Biochemist: Which surface does this minibinder cover on its target, a bacterial GntR family transcriptional regulator?

The target sequence is MNSFSEIAHKSGKEAGSQIMKFEVQDASPPIATELNLVTGEQVYYIKRLRFIEDNAAQLEETWMSVARFPDLTVAHMQKSKFSYIENECGIKIIGTFETFSPTFPTPEIASILRISPRDPILKIQTQAVDSNSIPLDYSLLYSNIFEFRVKYFFPR

The starting binder is MSLVLTIRFEKLPEPVEDYLLTVKIFRAPGEVRVTVIDNATGREVASITIKDGKVTATTDEDGEIRLVSLLPNYRITLDLREEDD

In silico complex, binder last:
Amino acid sequence: MNSFSEIAHKSGKEAGSQIMKFEVQDASPPIATELNLVTGEQVYYIKRLRFIEDNAAQLEETWMSVARFPDLTVAHMQKSKFSYIENECGIKIIGTFETFSPTFPTPEIASILRISPRDPILKIQTQAVDSNSIPLDYSLLYSNIFEFRVKYFFPR
Amino acid sequence: MSLVLTIRFEKLPEPVEDYLLTVKIFRAPGEVRVTVIDNATGREVASITIKDGKVTATTDEDGEIRLVSLLPNYRITLDLREEDD
């Protein structure tokens, strides 16, 4: 619901994205912890750049278990990660956790976002969880967007 | 009709490296929980929970839902309002 595309549409602007990297790697200790895996288990690593009207707005790094999602492709990530999880894998996402911290970009992130390394950004850590509260993914977002809207719809 | 929580991080003129607050959000159908943490102490300084049509908030000393923080060059504002949609 509160997607990057929704943020762009609320400001009357077009959103876009580009997958910069899609590869398999061994989970480092922090990534294994965040995904409830053993260090060294294989994970997909996906790097994606998000745009609003040709301006880079957010760099996203995502890790997902290869064992749990053995048929994940670039095409799935280009369409919708959550749609792949729910509609193709049949796994219900019960909720998401998000953590927002101001930080400074590394030189690489500053270059990608076309900002100064002295410009602050928001670091956003996110996880979606299944019905057993097991993490389905782990993402690090580096955002040059500083307003976020979360909608709650009243039950009927 | 919906409740919309807007979270803003407003730049301040003097950036600093140390960050004092972190915002954590849990989102599920029918539930939103927001927690604001003081990074120096690890303690919760504010929260907003929206569940089953009810809002529960631990607010600052004057009872406002809005919070103001100076982290590092940012002010954090949490603003809750109803919207017709």

Structural biologist: It covers two exposed strand edges. Binder strand 1 pairs with target F146 to Y152, and strand 2 with target T96 to F100. All structures and outcomes here are computed predictions, not measurements. Each variant is compared with the reference, the best design so far.

Biochemist: Does combining R8->Q, Y19->W and V23->I raise, lower or preserve binding?

Structural biologist: It lowers predicted binding. Binder Y19 rests against target P102 and T103, whereas W19 finds no steady partner. Q8 trades a salt bridge with target E147 for hydrogen bonds to E147 and R149, while I23 keeps the backbone bond to target F100. Either loss could matter.

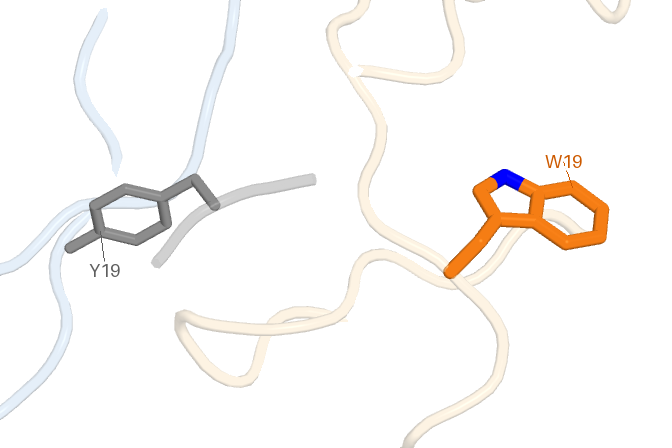
Binder Y19->W, old side chain gray and new orange, with no target residue (otherwise blue) close enough to draw. Dashes in these pictures mark polar contacts in a single prediction; the discussion ignores those that don't recur across predictions.

Biochemist: How would binding shift with V16->P, T22->P and R27->P?

Structural biologist: It would likely weaken sharply, and no reliable pose emerges. Binder R27 normally bonds to the backbone of target T96 and forms a salt bridge with E98. Proline lacks an amide hydrogen, so placing two in strand 2 plausibly disrupts the sheet.

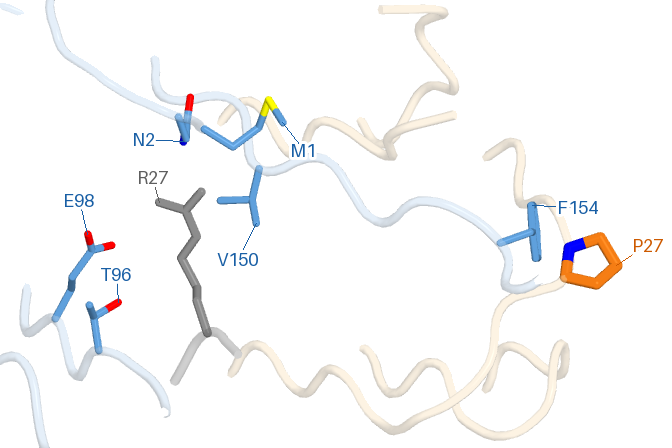
Binder R27->P overlaid on the reference pose, near target T96, E98 and V150.

Biochemist: Does the variant with V23->A, R81->A and D85->N lose affinity?

Structural biologist: Yes, modelled affinity drops. Binder A23 retains the backbone bond to target F100, and position 81 has no steady contact either way. Neutral N85 gives up the salt bridge to target K151, which may contribute.

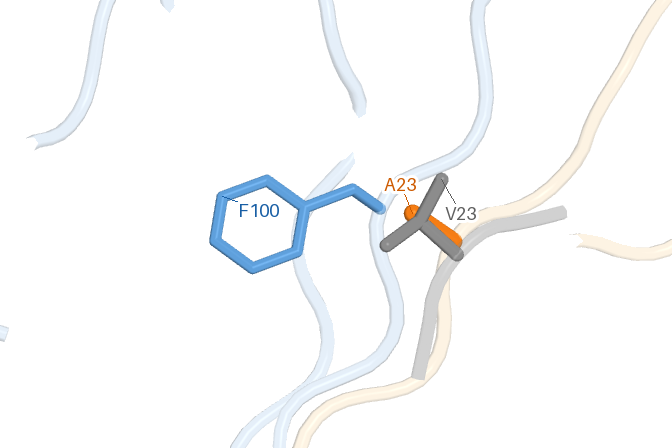
Binder V23->A beside target F100.

Biochemist: Do L3->T and E17->D reduce binding?

Structural biologist: Yes, predicted binding falls steeply, leaving the pose uncertain. In the reference, binder L3 lies against target Y152 and F154, and E17 against target F104. Shorter, more polar replacements may suit these aromatic surfaces poorly.

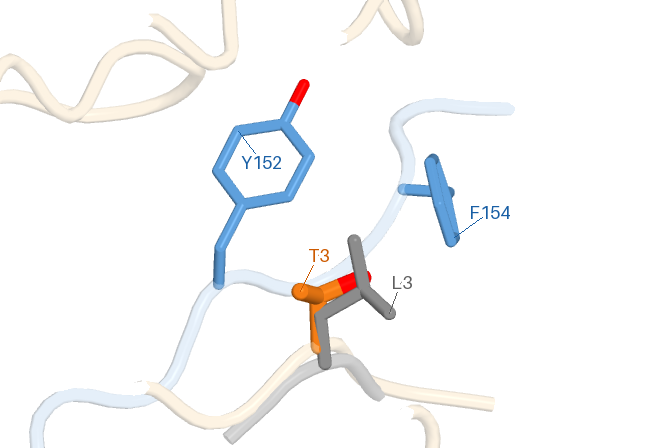
Binder L3->T beside target Y152 and F154.

Biochemist: If built, would a variant with L3->F and N73->H beat the reference?

Structural biologist: Probably not; it is expected to fall short. Binder F3 keeps the backbone bond to target Y152 but loses leucine's packing against Y152 and F154, suggesting that hydrophobicity alone is insufficient. Position 73 makes no lasting contact in either form.

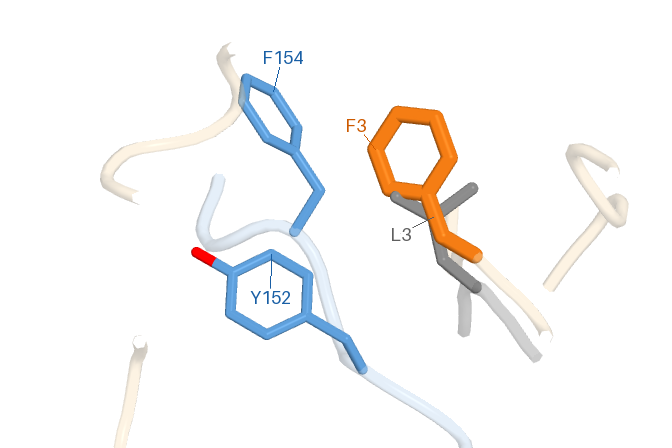
Binder L3->F beside target Y152 and F154.

Biochemist: Your verdict on I25->V, T41->D and I50->M: tighter, looser or the same?

Structural biologist: Tighter, by prediction, so this becomes the reference. Binder V25 still bonds to the backbone of target E98 and touches F100, M50 still meets target Y152, and D41 stays off the interface. Binder D85 even loses its salt bridge, so the contacts don't explain the gain.

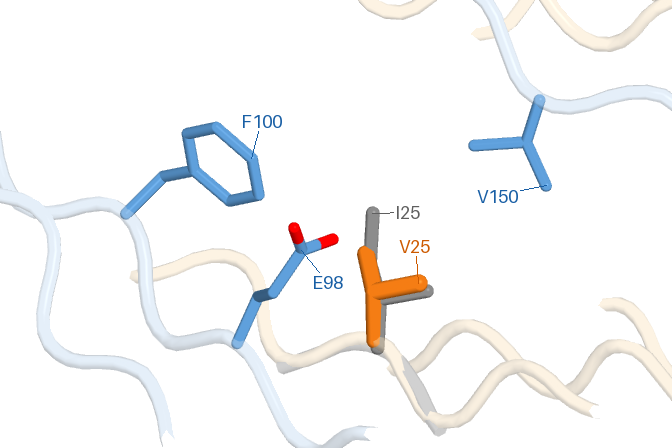
Binder I25->V with target E98, F100 and V150.

Biochemist: Do E17->W, A28->Y and G53->V raise, lower or preserve binding?

Structural biologist: They lower it greatly in the prediction, with no dependable pose. Binder E17 only grazes target F104, A28 grazes target I94 and G95, and the G53 backbone bonds to target Y152. The added bulk may not fit, though no single substitution can be blamed.

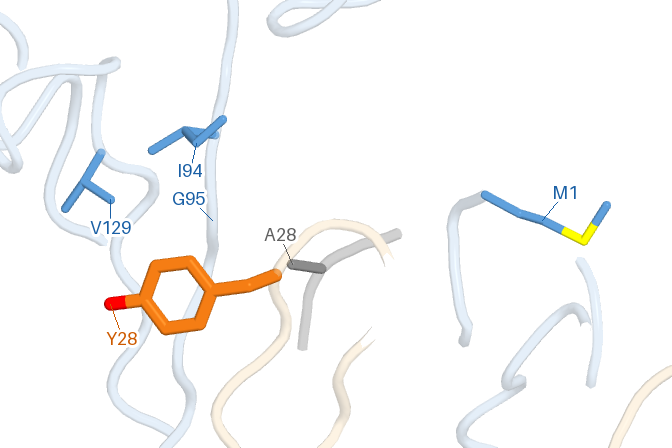
Binder A28->Y near target I94, G95 and V129.

Biochemist: What happens to binding with R8->V, G53->L and E83->N?

Structural biologist: It is expected to weaken. Binder L53 keeps the bond to target Y152 and adds packing against F154 and P155. However, V8 loses the salt bridge to target E147, and N83 those to target R149 and K151. The lost charge pairing may outweigh the new packing.

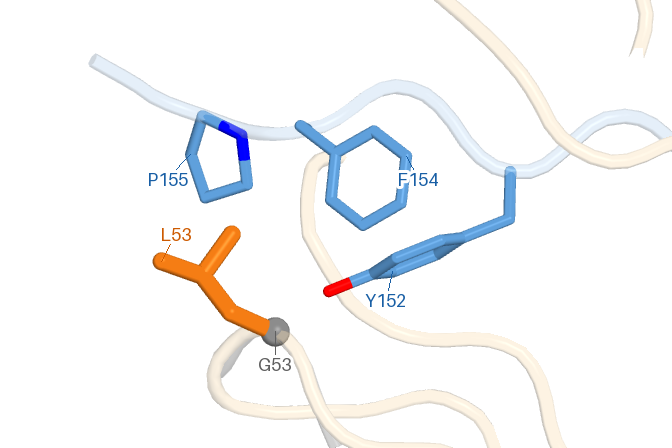
Binder G53->L with target Y152, F154 and P155.

Biochemist: Is affinity lost with M1->Q and G30->V?

Structural biologist: Yes, computed affinity declines. Binder M1 leans on target F154, which Q1 merely brushes. V30 now meets that ring, but the pose shifts and binder L3 loses it. The new valine may displace existing packing.

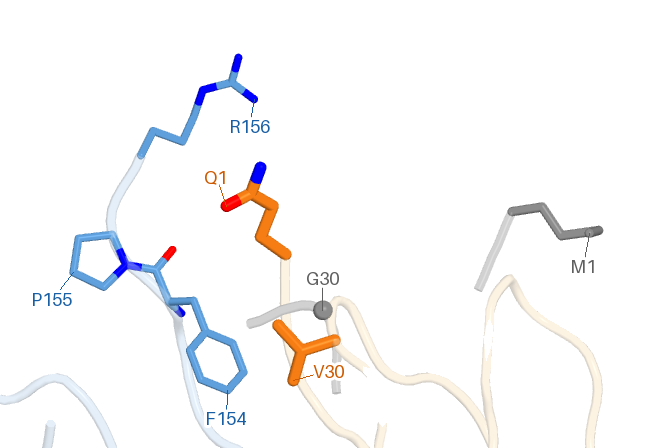
Binder M1->Q and G30->V near target F154, P155 and R156.

Biochemist: Do K11->R, V16->P and R27->P reduce binding?

Structural biologist: Yes, the predicted reduction is large, and the binder cannot be placed reliably. In the reference, K11 touches target F146 and V16 touches target F104. Losing R27's backbone pairing and salt bridge is again a plausible cause, but V16->P accompanies that substitution both times.

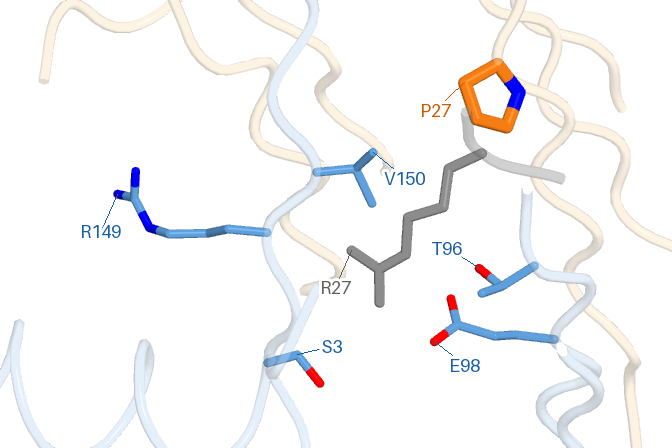
Binder R27->P overlaid on the reference pose, near target T96, E98, R149 and V150.

Biochemist: Would a variant carrying D18->P, Y19->R and M50->I outdo the reference?

Structural biologist: Probably not; its modelled binding is weaker. Binder R19 loses tyrosine's contact with target P102, while I50 still meets target Y152 and position 18 remains unengaged. Tyrosine may fit that proline better than either replacement, although neither is tested alone.

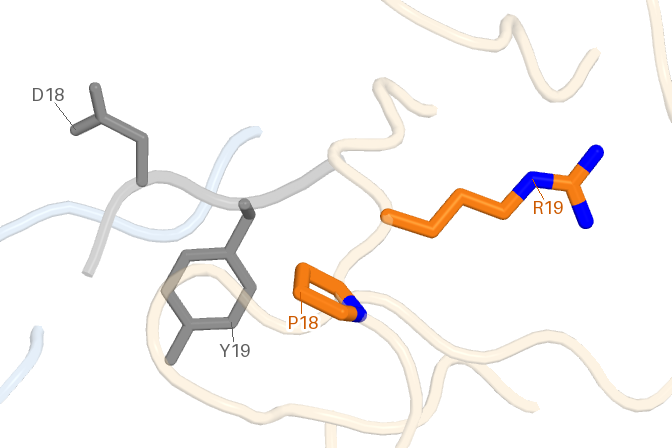
Binder Y19->R and D18->P, with no target residue close enough to draw.

Biochemist: Tighter, looser or the same with I65->V and L78->F?

Structural biologist: Much tighter, as modelled, and this becomes the reference. Binder F78 reaches target P102, where L78 has no steady contact; aromatic faces often stack well against proline. Binder L5 and I7 also gain packing against target F100, though the first three binder residues shed some packing. V65 stays off the interface but could contribute through the fold.

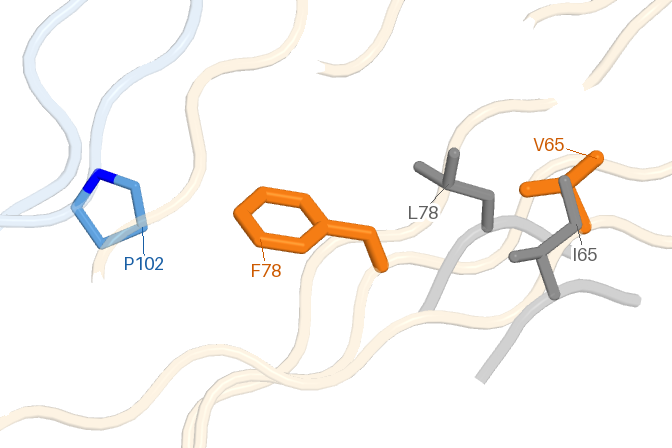
Binder L78->F and I65->V, with target P102.

Biochemist: Do S2->A and E31->L raise, lower or preserve binding?

Structural biologist: They lower predicted binding substantially. Binder position 2 moves from target K151 to F153, while position 31 goes from skimming target F154 to skimming Y152. Binder M1 and L3 regain packing, but L5 and I7 lose target F100, and I7 also loses target L122. That central packing may matter more.

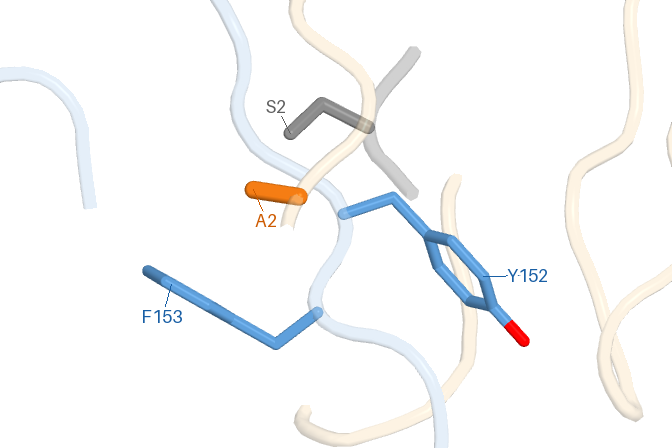
Binder S2->A near target Y152 and F153.

Biochemist: How would binding respond to M1->E and V25->L?

Structural biologist: It would likely weaken severely; no trustworthy pose is predicted. Binder M1 pairs with the backbone of target F154, and V25 nestles against target F100 and Y152. A charge near F154 or leucine's different branching could be responsible.

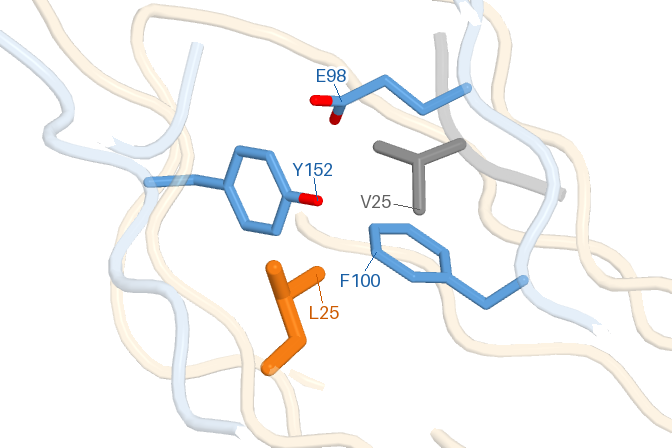
Binder V25->L overlaid on the reference pose, with target E98, F100 and Y152.

Biochemist: Does the variant with V25->H, E83->W and D85->L lose affinity?

Structural biologist: Yes, a loss is predicted. Binder H25 keeps valine's contacts and adds hydrogen bonds to target E98 and Y152, while L85 settles against target F153. W83 touches target K151 but forfeits the salt bridges to R149 and K151. That, or burying a polar histidine, may offset the gains.

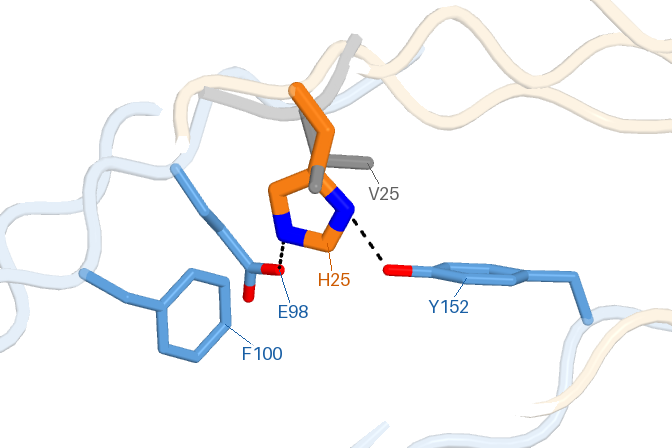
Binder V25->H with target E98, F100 and Y152.

Biochemist: Do M1->D and F26->W reduce binding?

Structural biologist: Yes, computed binding drops heavily. Binder W26 extends phenylalanine's contacts with target G95 and F97 to I94, T96 and V129. Yet D1 loses the backbone bond to target F154, the pose shifts, and binder L5 and I7 release target F100, with I7 also leaving target L122. The broader edge contact may come at the centre's expense.

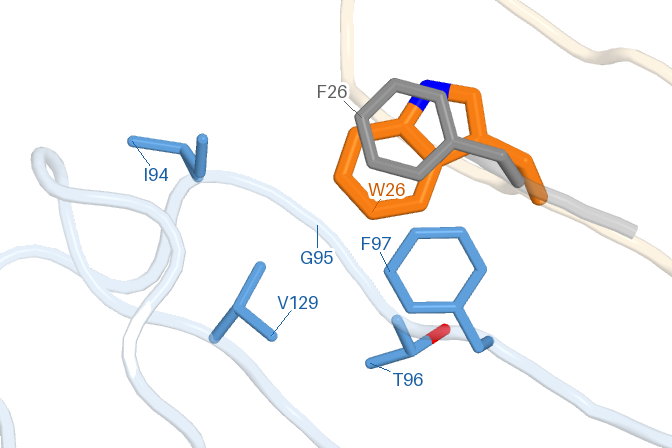
Binder F26->W with target I94, G95, T96, F97 and V129.

Biochemist: Which design comes out best overall?

Structural biologist: The one carrying I25->V, T41->D, I50->M, I65->V and L78->F. It has a confidently modelled interface and is predicted to bind far better than the start.

Its sequence is MSLVLTIRFEKLPEPVEDYLLTVKVFRAPGEVRVTVIDNADGREVASITMKDGKVTATTDEDGEVRLVSLLPNYRITFDLREEDD

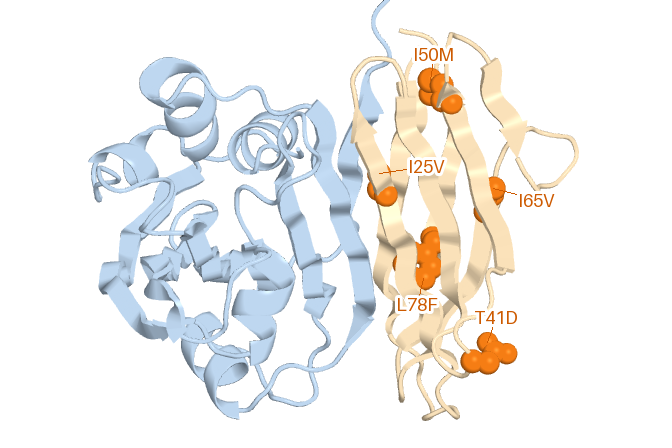
The final complex, target pale blue and binder pale orange, with side chains that differ from the start as orange spheres.

Biochemist: What does this target want from a binder?

Structural biologist: The predictions favor backbone pairing along both edges, through binder positions 1, 3, 5, 7 and 9 on one and 23, 25 and 27 on the other. They favor aliphatic L5, I7, V23 and V25 around target F100, aromatic F9 and F78 against target P102, and complementary charges: binder R8 for target E147, and binder E83 for target R149 and K151.

They also lean toward keeping binder M1, L3, Y19 and F26. They disfavor prolines in strand 2, polar or acidic replacements at position 1, and peripheral contacts gained while central packing or salt bridges are lost. Because every variant combines substitutions, these preferences for individual positions remain inferences.